# Reading a minibinder's interface with a DUF559 protein

The target is a DUF559 domain-containing protein from Brachybacterium, and the sequence used here may be just one domain of it. Its binding site is mostly helical, with neighboring loops, and mixes leucines and aromatic rings with small polar and charged side chains.

Target sequence: MRSWPDRDPVAELELTLEHAGRCLPVRDAAILFESALNKGLLTWHVAQRIVSGLPSSRRRQLARVSPLAESGTETAVRWWLESLHVPVTPQVVVPGVGRVDLKLGQNWIIECDSVQFHDNPRQYHLDRARDLQQQARRYTVTRLTWEQVFLDWERTSELLLTILRRREHRRPLAS

The design is a 77-residue minibinder that meets this site mainly through four strands and their loops.

Starting binder sequence: MSKYEVIKELARFKGKLILLLIRDKKTKKIVYALLLKDPDGDLYVIKAETIEEMLEKVPEKYREFVKKVLRKKGLIK

The two are predicted to dock like this:
Amino acid sequence: MRSWPDRDPVAELELTLEHAGRCLPVRDAAILFESALNKGLLTWHVAQRIVSGLPSSRRRQLARVSPLAESGTETAVRWWLESLHVPVTPQVVVPGVGRVDLKLGQNWIIECDSVQFHDNPRQYHLDRARDLQQQARRYTVTRLTWEQVFLDWERTSELLLTILRRREHRRPLAS
Amino acid sequence: MSKYEVIKELARFKGKLILLLIRDKKTKKIVYALLLKDPDGDLYVIKAETIEEMLEKVPEKYREFVKKVLRKKGLIK
Repeated sequence: MRSWPDRDPVAELELTLEHAGRCLPVRDAAILFESALNKGLLTWHVAQRIVSGLPSSRRRQLARVSPLAESGTETAVRWWLESLHVPVTPQVVVPGVGRVDLKLGQNWIIECDSVQFHDNPRQYHLDRARDLQQQARRYTVTRLTWEQVFLDWERTSELLLTILRRREHRRPLAS
Repeated sequence: MSKYEVIKELARFKGKLILLLIRDKKTKKIVYALLLKDPDGDLYVIKAETIEEMLEKVPEKYREFVKKVLRKKGLIK
């Protein structure tokens, strides 16, 4: 039994994730599982053990949690795209640009705001150089905030669907 | 097998916050357990005997967000 206060959160984390997997909307539960995996707070084996103890529909849905998502916004958008059978690749290294959160088709990058504020002047210049590189390579870049995904999802998803229906993400990149 | 059991979920917020009352199965002590995912992707698990203690353990930059959720649930004024 861990003493109080508990400096090793594993038992409380596992209990809370089991509750989330059983009781929360599946997207919200996935966000918590993926965050724990990404931060190394939970091993893959332990995550799958917790998932295996859930009701059958929950087991099937949560079997696809992944350690790759670096934000809950990224998890939520990816899970929604996958539910629509839209091919999406998380955490892609794009030549000349760097690692991006989500890539759809040939040219559509979705960056999910981690809300990390950059008040470092050097990092600010690197971010602007990256923006220009993406534009020069004719990538379409969508930057989504936490608020757009979690507080205004109906409108945000309608706009994303409008973009998807135009099939612009299938446009070949200029060589 | 967990040494705790969940008594009640007191609050939740969209994959970012879960607040539970949990009980140690051996000692029967009841505590709050807060799982908090911040916008930067960090994940906090906070145990506390009172809501006031819990709020002191929440990183200061997220304390007002947590308070807003708790007010909407009637857990603080």

All the structures and outcomes that follow are computed predictions, and none has been tested in an experiment. Each variant is made from, and compared with, the best design so far, called the template. Edits always refer to binder positions.

## The strands facing target Ser35

What K37V produces is much tighter predicted binding. On the binder's third strand, Lys37 lies against target Ile31 and Ser35 and hydrogen-bonds to the serine. Valine gives up that bond and touches only Ser35. Elsewhere, binder Lys16 gains contact with target Phe150 and binder Leu35 with target Leu13, while binder Val45 leaves target Glu12. A plausible reading is that a short nonpolar side chain fits here more easily than a long charged one, which is costly to take out of water. K37V enters the template.

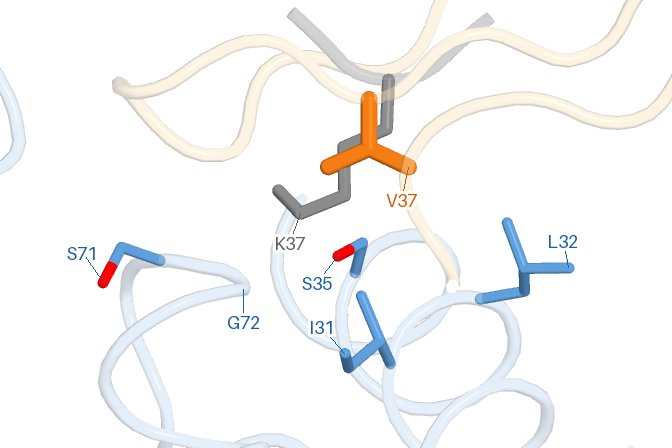
K37V is shown with the old side chain in gray, the new one in orange, and target residues including Ile31, Leu32 and Ser35 in blue. The close-ups each come from a single predicted structure, whose polar contacts are dashed; some don't hold up in repeat predictions, and the text doesn't count them.

Computationally, the binder carrying L43I binds comparably to the template. Leu43, on the binder's fourth strand, meets target Leu13, Ser35, Ala36 and Leu41, and isoleucine keeps all but Leu13. The backbone of binder Asp40 gains a hydrogen bond to target Lys39, while binder Leu35 and Val37 lose target Leu32 and Ser35, respectively. These shifts may offset one another. The edit is not kept.

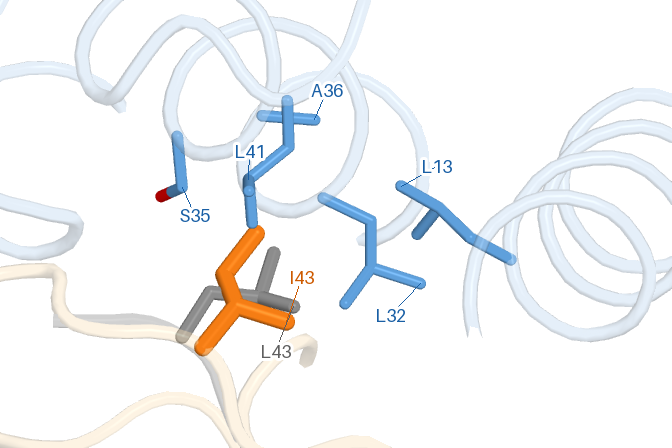
L43I is shown among target Leu13, Ser35, Ala36 and Leu41.

The V37Y variant is predicted to be a far weaker binder than the template. Where valine meets only target Ser35, tyrosine also reaches Ile31, Leu32 and Gly72, hydrogen-bonding to the glycine's backbone. Contacts with target His19 and Glu12 are added elsewhere, but binder Lys14 and Lys16 both lose target Phe150, including a hydrogen bond from Lys14 to its backbone. The large ring may prop the binder away from that patch, so more local contact need not mean a better fit. Val37 stays.

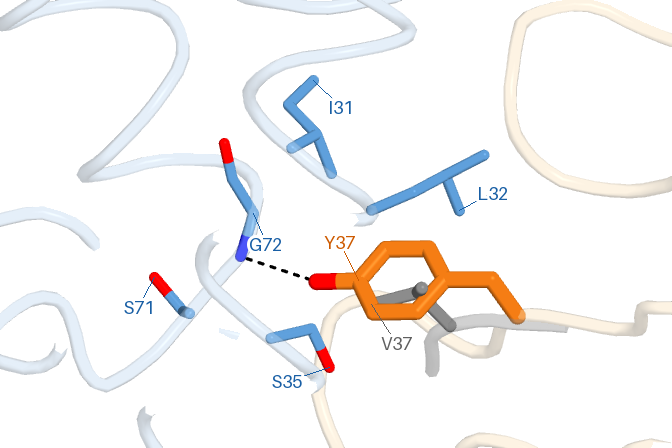
V37Y is shown with target Ile31, Leu32, Ser35 and Gly72.

Together, K16V and L43V produce tighter predicted binding. On the binder's second strand, Lys16 touches target Phe150, whereas Val16 rests against both Trp146 and Phe150. Binder Val43 keeps target Ser35 and Leu41 but lacks leucine's contacts with Leu13 and Ala36, and binder Arg12 loses its hydrogen bond to the backbone of target Cys23. A nonpolar side chain beside aromatic rings makes chemical sense, but neither edit is tested alone, so the credit belongs to the pair. Both join K37V in the template.

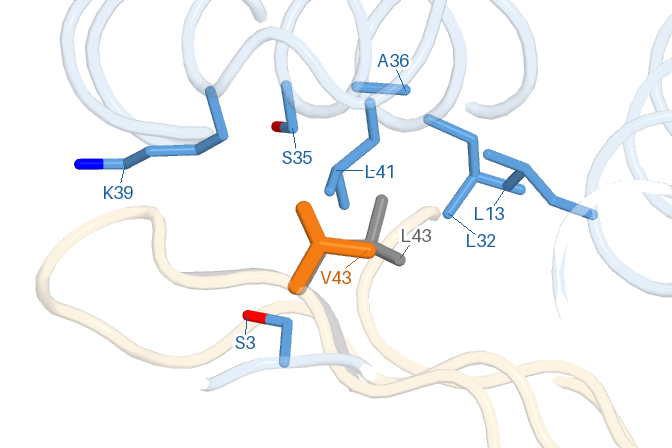
L43V is shown near target Leu13, Ser35, Ala36 and Leu41.

## Around target Leu24, Ser3 and Trp146

In the calculations, the binder carrying R12A binds about as well as the template. Arg12, on the binder's first strand, leans on target Leu24, which alanine only grazes. Binder Val16 also loses target Trp146. The long charged side chain appears dispensable, but removing it brings no gain, and the template is unchanged.

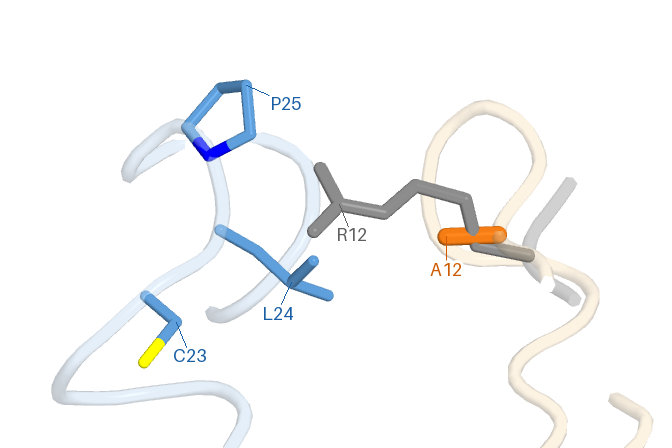
R12A is shown beside target Cys23, Leu24 and Pro25.

The Y44H variant is essentially no different from the template in predicted binding. Neither ring at this fourth-strand position makes a lasting contact with the target. Side chains alternate sides along a strand, so with binder Val43 and Val45 facing the target, position 44 probably points away. Binder Val16 again loses target Trp146 without evident cost. Tyr44 is retained.

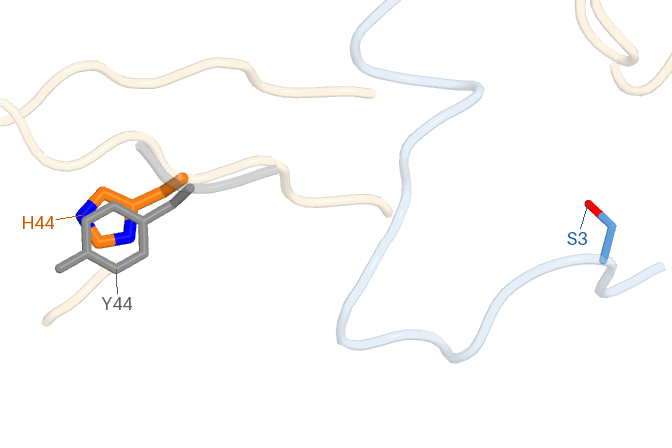
Y44H is shown with target Ser3.

What F65Y produces is essentially unaltered predicted binding. Phe65, on the binder's second helix, sits against target Trp146, and tyrosine does the same. The added hydroxyl finds no hydrogen-bond partner on the target, which suggests that the shared ring supplies the contact. The template keeps phenylalanine.

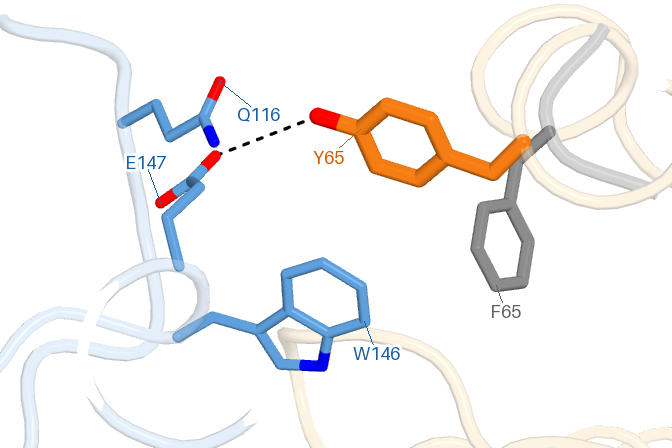
F65Y is shown near target Gln116, Trp146 and Glu147.

## The sheet over target Leu15, Thr16 and Leu32

Computationally, the binder carrying L35Y is on a par with the template. Leu35, on the binder's third strand, contacts target Leu13, Thr16 and Leu32. Tyrosine keeps these, adds Leu17 and hydrogen-bonds to the Leu32 backbone, while binder Val16 loses target Trp146. There seems to be room for a ring, though the new bond may only repay the cost of taking the hydroxyl out of water. Leu35 stays.

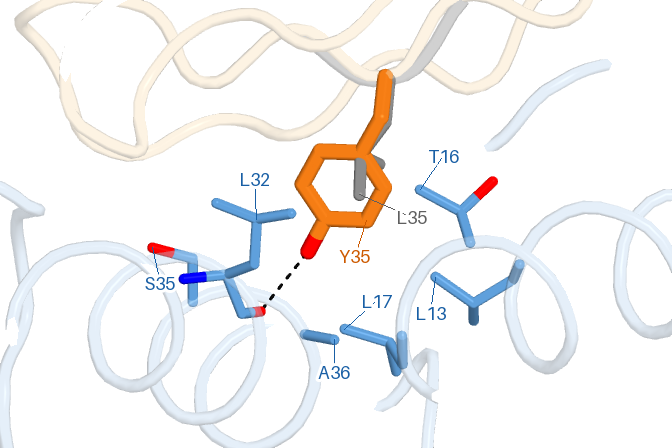
L35Y is shown among target Leu13, Thr16, Leu17 and Leu32.

The variant with L20I and V37F is predicted to be a weaker binder than the template. On the binder's second strand, Ile20 preserves leucine's contacts with target Thr16 and His19. Binder Phe37 keeps target Ser35 and adds Leu32. Nearby, binder Val43 gains target Lys39, but binder Asp40 loses its hydrogen bond to target Ser114. Excess bulk at position 37 would agree with the tyrosine result, although L20I could also contribute. Neither edit is kept.

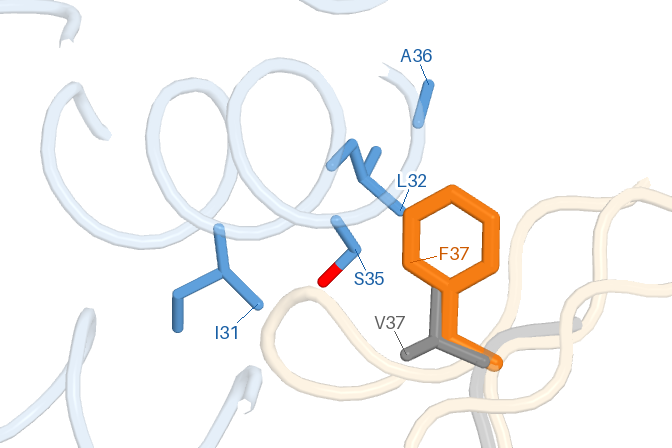
V37F is shown with target Ile31, Leu32, Ser35 and Ala36.

V6L leaves predicted binding about where it is. Val6, on the binder's first strand, touches target Leu15, and the longer leucine also reaches His19. Binder Asp40 settles against target Gln116, and binder Val45 takes over from Lys47 in packing against target Glu12. The rearrangement brings no clear benefit, so Val6 remains.

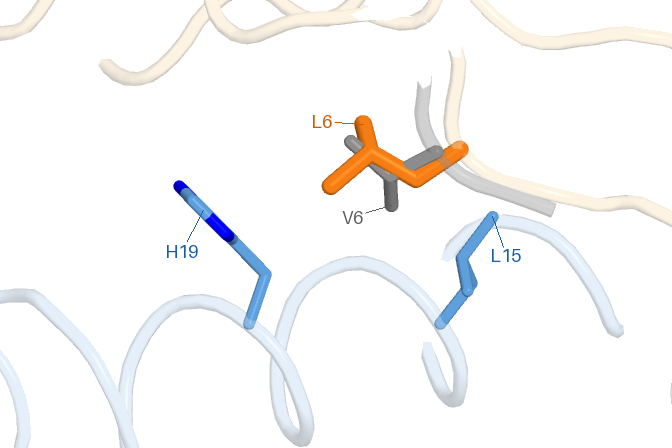
V6L is shown beside target Leu15 and His19.

## The polar contacts at target Gln116 and Lys39

As modelled, the binder carrying K61L binds comparably to the template. Lys61, on the binder's second helix, only brushes target Gln116, and leucine has no consistent partner on the target. Binder Arg12 regains its hydrogen bond to the backbone of target Cys23, to no evident effect. Position 61 seems peripheral, and the edit is set aside.

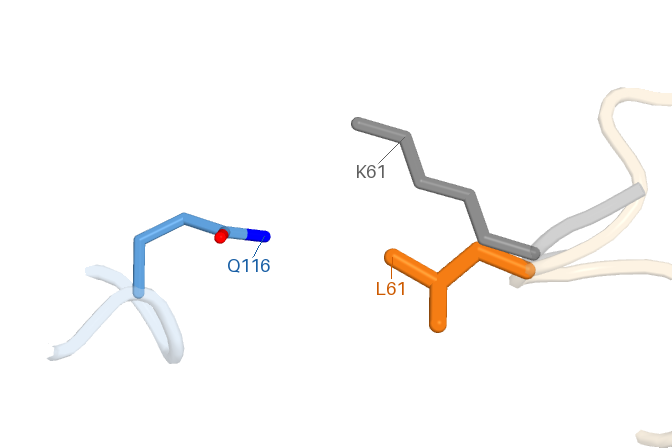
K61L is shown with target Gln116.

The variant with D42N and V43I is about equal to the template in predicted binding. Asp42, on the binder's fourth strand, forms a salt bridge with target Lys39, which neutral asparagine hardly contacts. Binder Ile43 adds target Ala36 to valine's Ser35 and Leu41. The backbone of binder Asp40 hydrogen-bonds to target Lys39, and binder Leu35 loses target Leu32. Either the salt bridge is worth little or the new contacts compensate for it. Neither edit is carried forward.

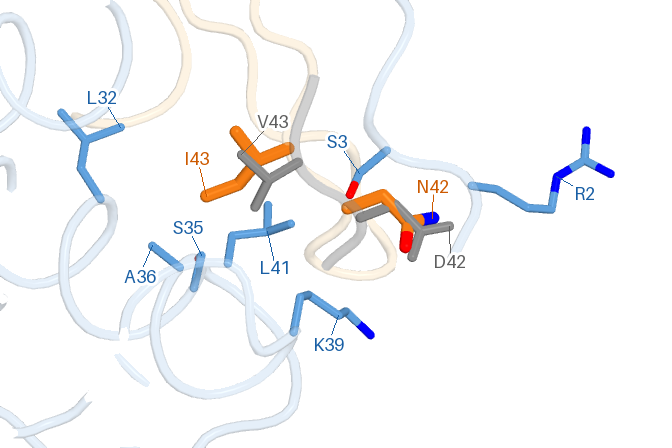
D42N and V43I are shown with target Ser35, Ala36, Lys39 and Leu41.

## The first strand and its flanking loops

What G15K produces is far weaker predicted binding. Gly15 sits in the loop between the binder's first and second strands, just within reach of target Asp28, Ile31 and Leu32. With lysine there, the binder cannot be placed reliably on the target, so there are no new contacts to interpret. Glycine may be needed because space is tight, or because the loop requires backbone angles that other residues adopt poorly. Gly15 stays.

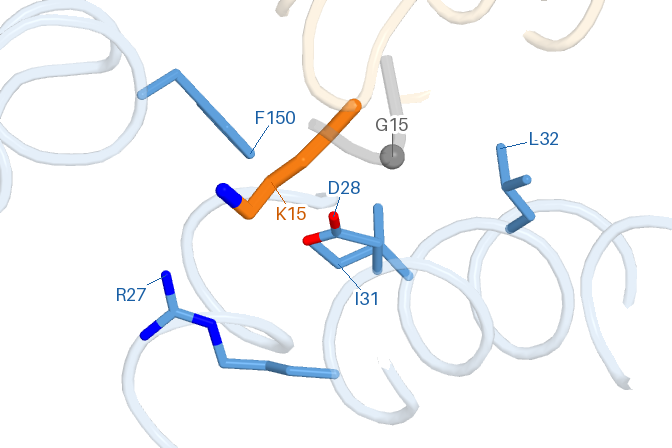
G15K is shown with target Asp28, Ile31, Leu32 and Phe150.

Computationally, the binder carrying S2I and Y62S binds much as the template does. Near the binder's amino terminus, Ser2 skims target Ala11 and Leu15, while isoleucine makes firmer contact with Leu15. On the binder's second helix, Tyr62 has a marginal contact with target Gln116 that serine lacks. Binder Val16 also loses target Trp146. The effects may be small or may cancel, and the template is unchanged.

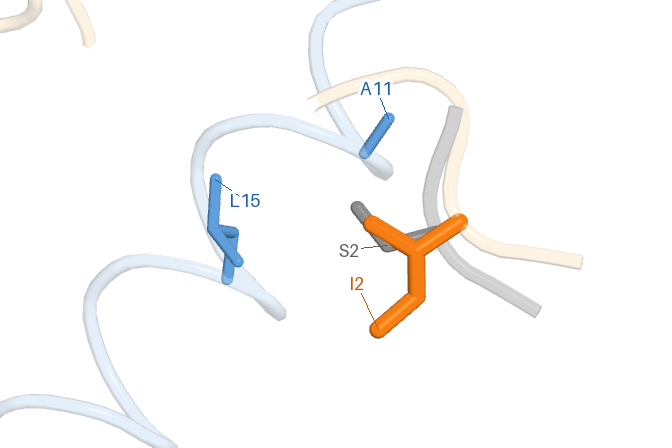
S2I is shown beside target Ala11 and Leu15.

The variant with R12H and F13D is predicted to be a weaker binder than the template. On the binder's first strand, His12 keeps target Leu24 and adds Pro25. Binder Phe13 lies against target Leu151, but aspartate makes no lasting contact. Binder Val16 and Phe65 both lose target Trp146, and binder Ile22 loses target Leu15, although binder Ile18 gains target Thr16. Since position 12 tolerates alanine, trading a ring for a charge beside a nonpolar patch is the likelier cause, but the edits are not separated. Both are dropped.

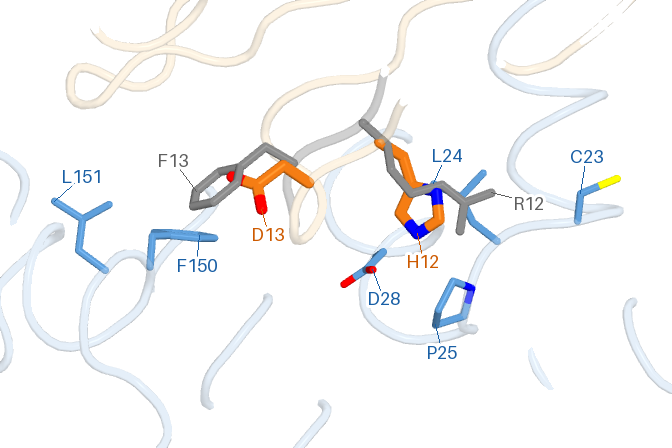
R12H and F13D are shown with target Leu24, Pro25, Phe150 and Leu151.

## The interface as a whole

The best design carries K16V, K37V and L43V, and is predicted to bind far better than the starting design, with a confidently modelled interface.

Final binder sequence: MSKYEVIKELARFKGVLILLLIRDKKTKKIVYALLLVDPDGDVYVIKAETIEEMLEKVPEKYREFVKKVLRKKGLIK

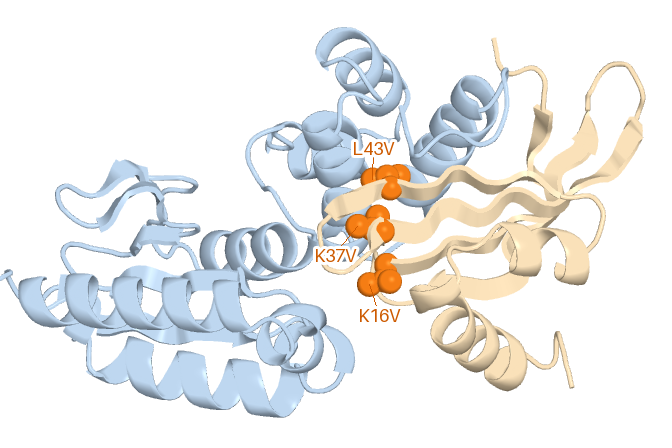
The whole final complex is shown with the target in pale blue, the binder in pale orange, and side chains that differ from the start as orange spheres.

The predictions favor a sheet of compact nonpolar side chains. The clearest preference is for valine at binder position 37, against target Ser35. Valines at binder positions 16 and 43 are favored as a pair, the former beside target Trp146 and Phe150 and the latter beside Ser35 and Leu41. Binder Val6, Leu20, Ile22, Leu35 and Val45 cover the target helix from Leu13 to His19, while binder Phe13 and Phe65 bring rings to target Leu151 and Trp146. Polar contacts complete the modelled interface, with binder Glu9, Lys14, Asp40 and Lys47 meeting target His19, the Phe150 backbone, Ser114 and Glu12, respectively, though none of these binder residues is edited.

The predictions also favor keeping glycine at binder position 15 and avoiding lysine or a large ring at 37. Less certainly, they favor a nonpolar residue over aspartate at 13. Larger side chains at positions 2, 6 and 35 add contacts without a clear predicted gain, so an edit is best judged by what happens across the whole interface.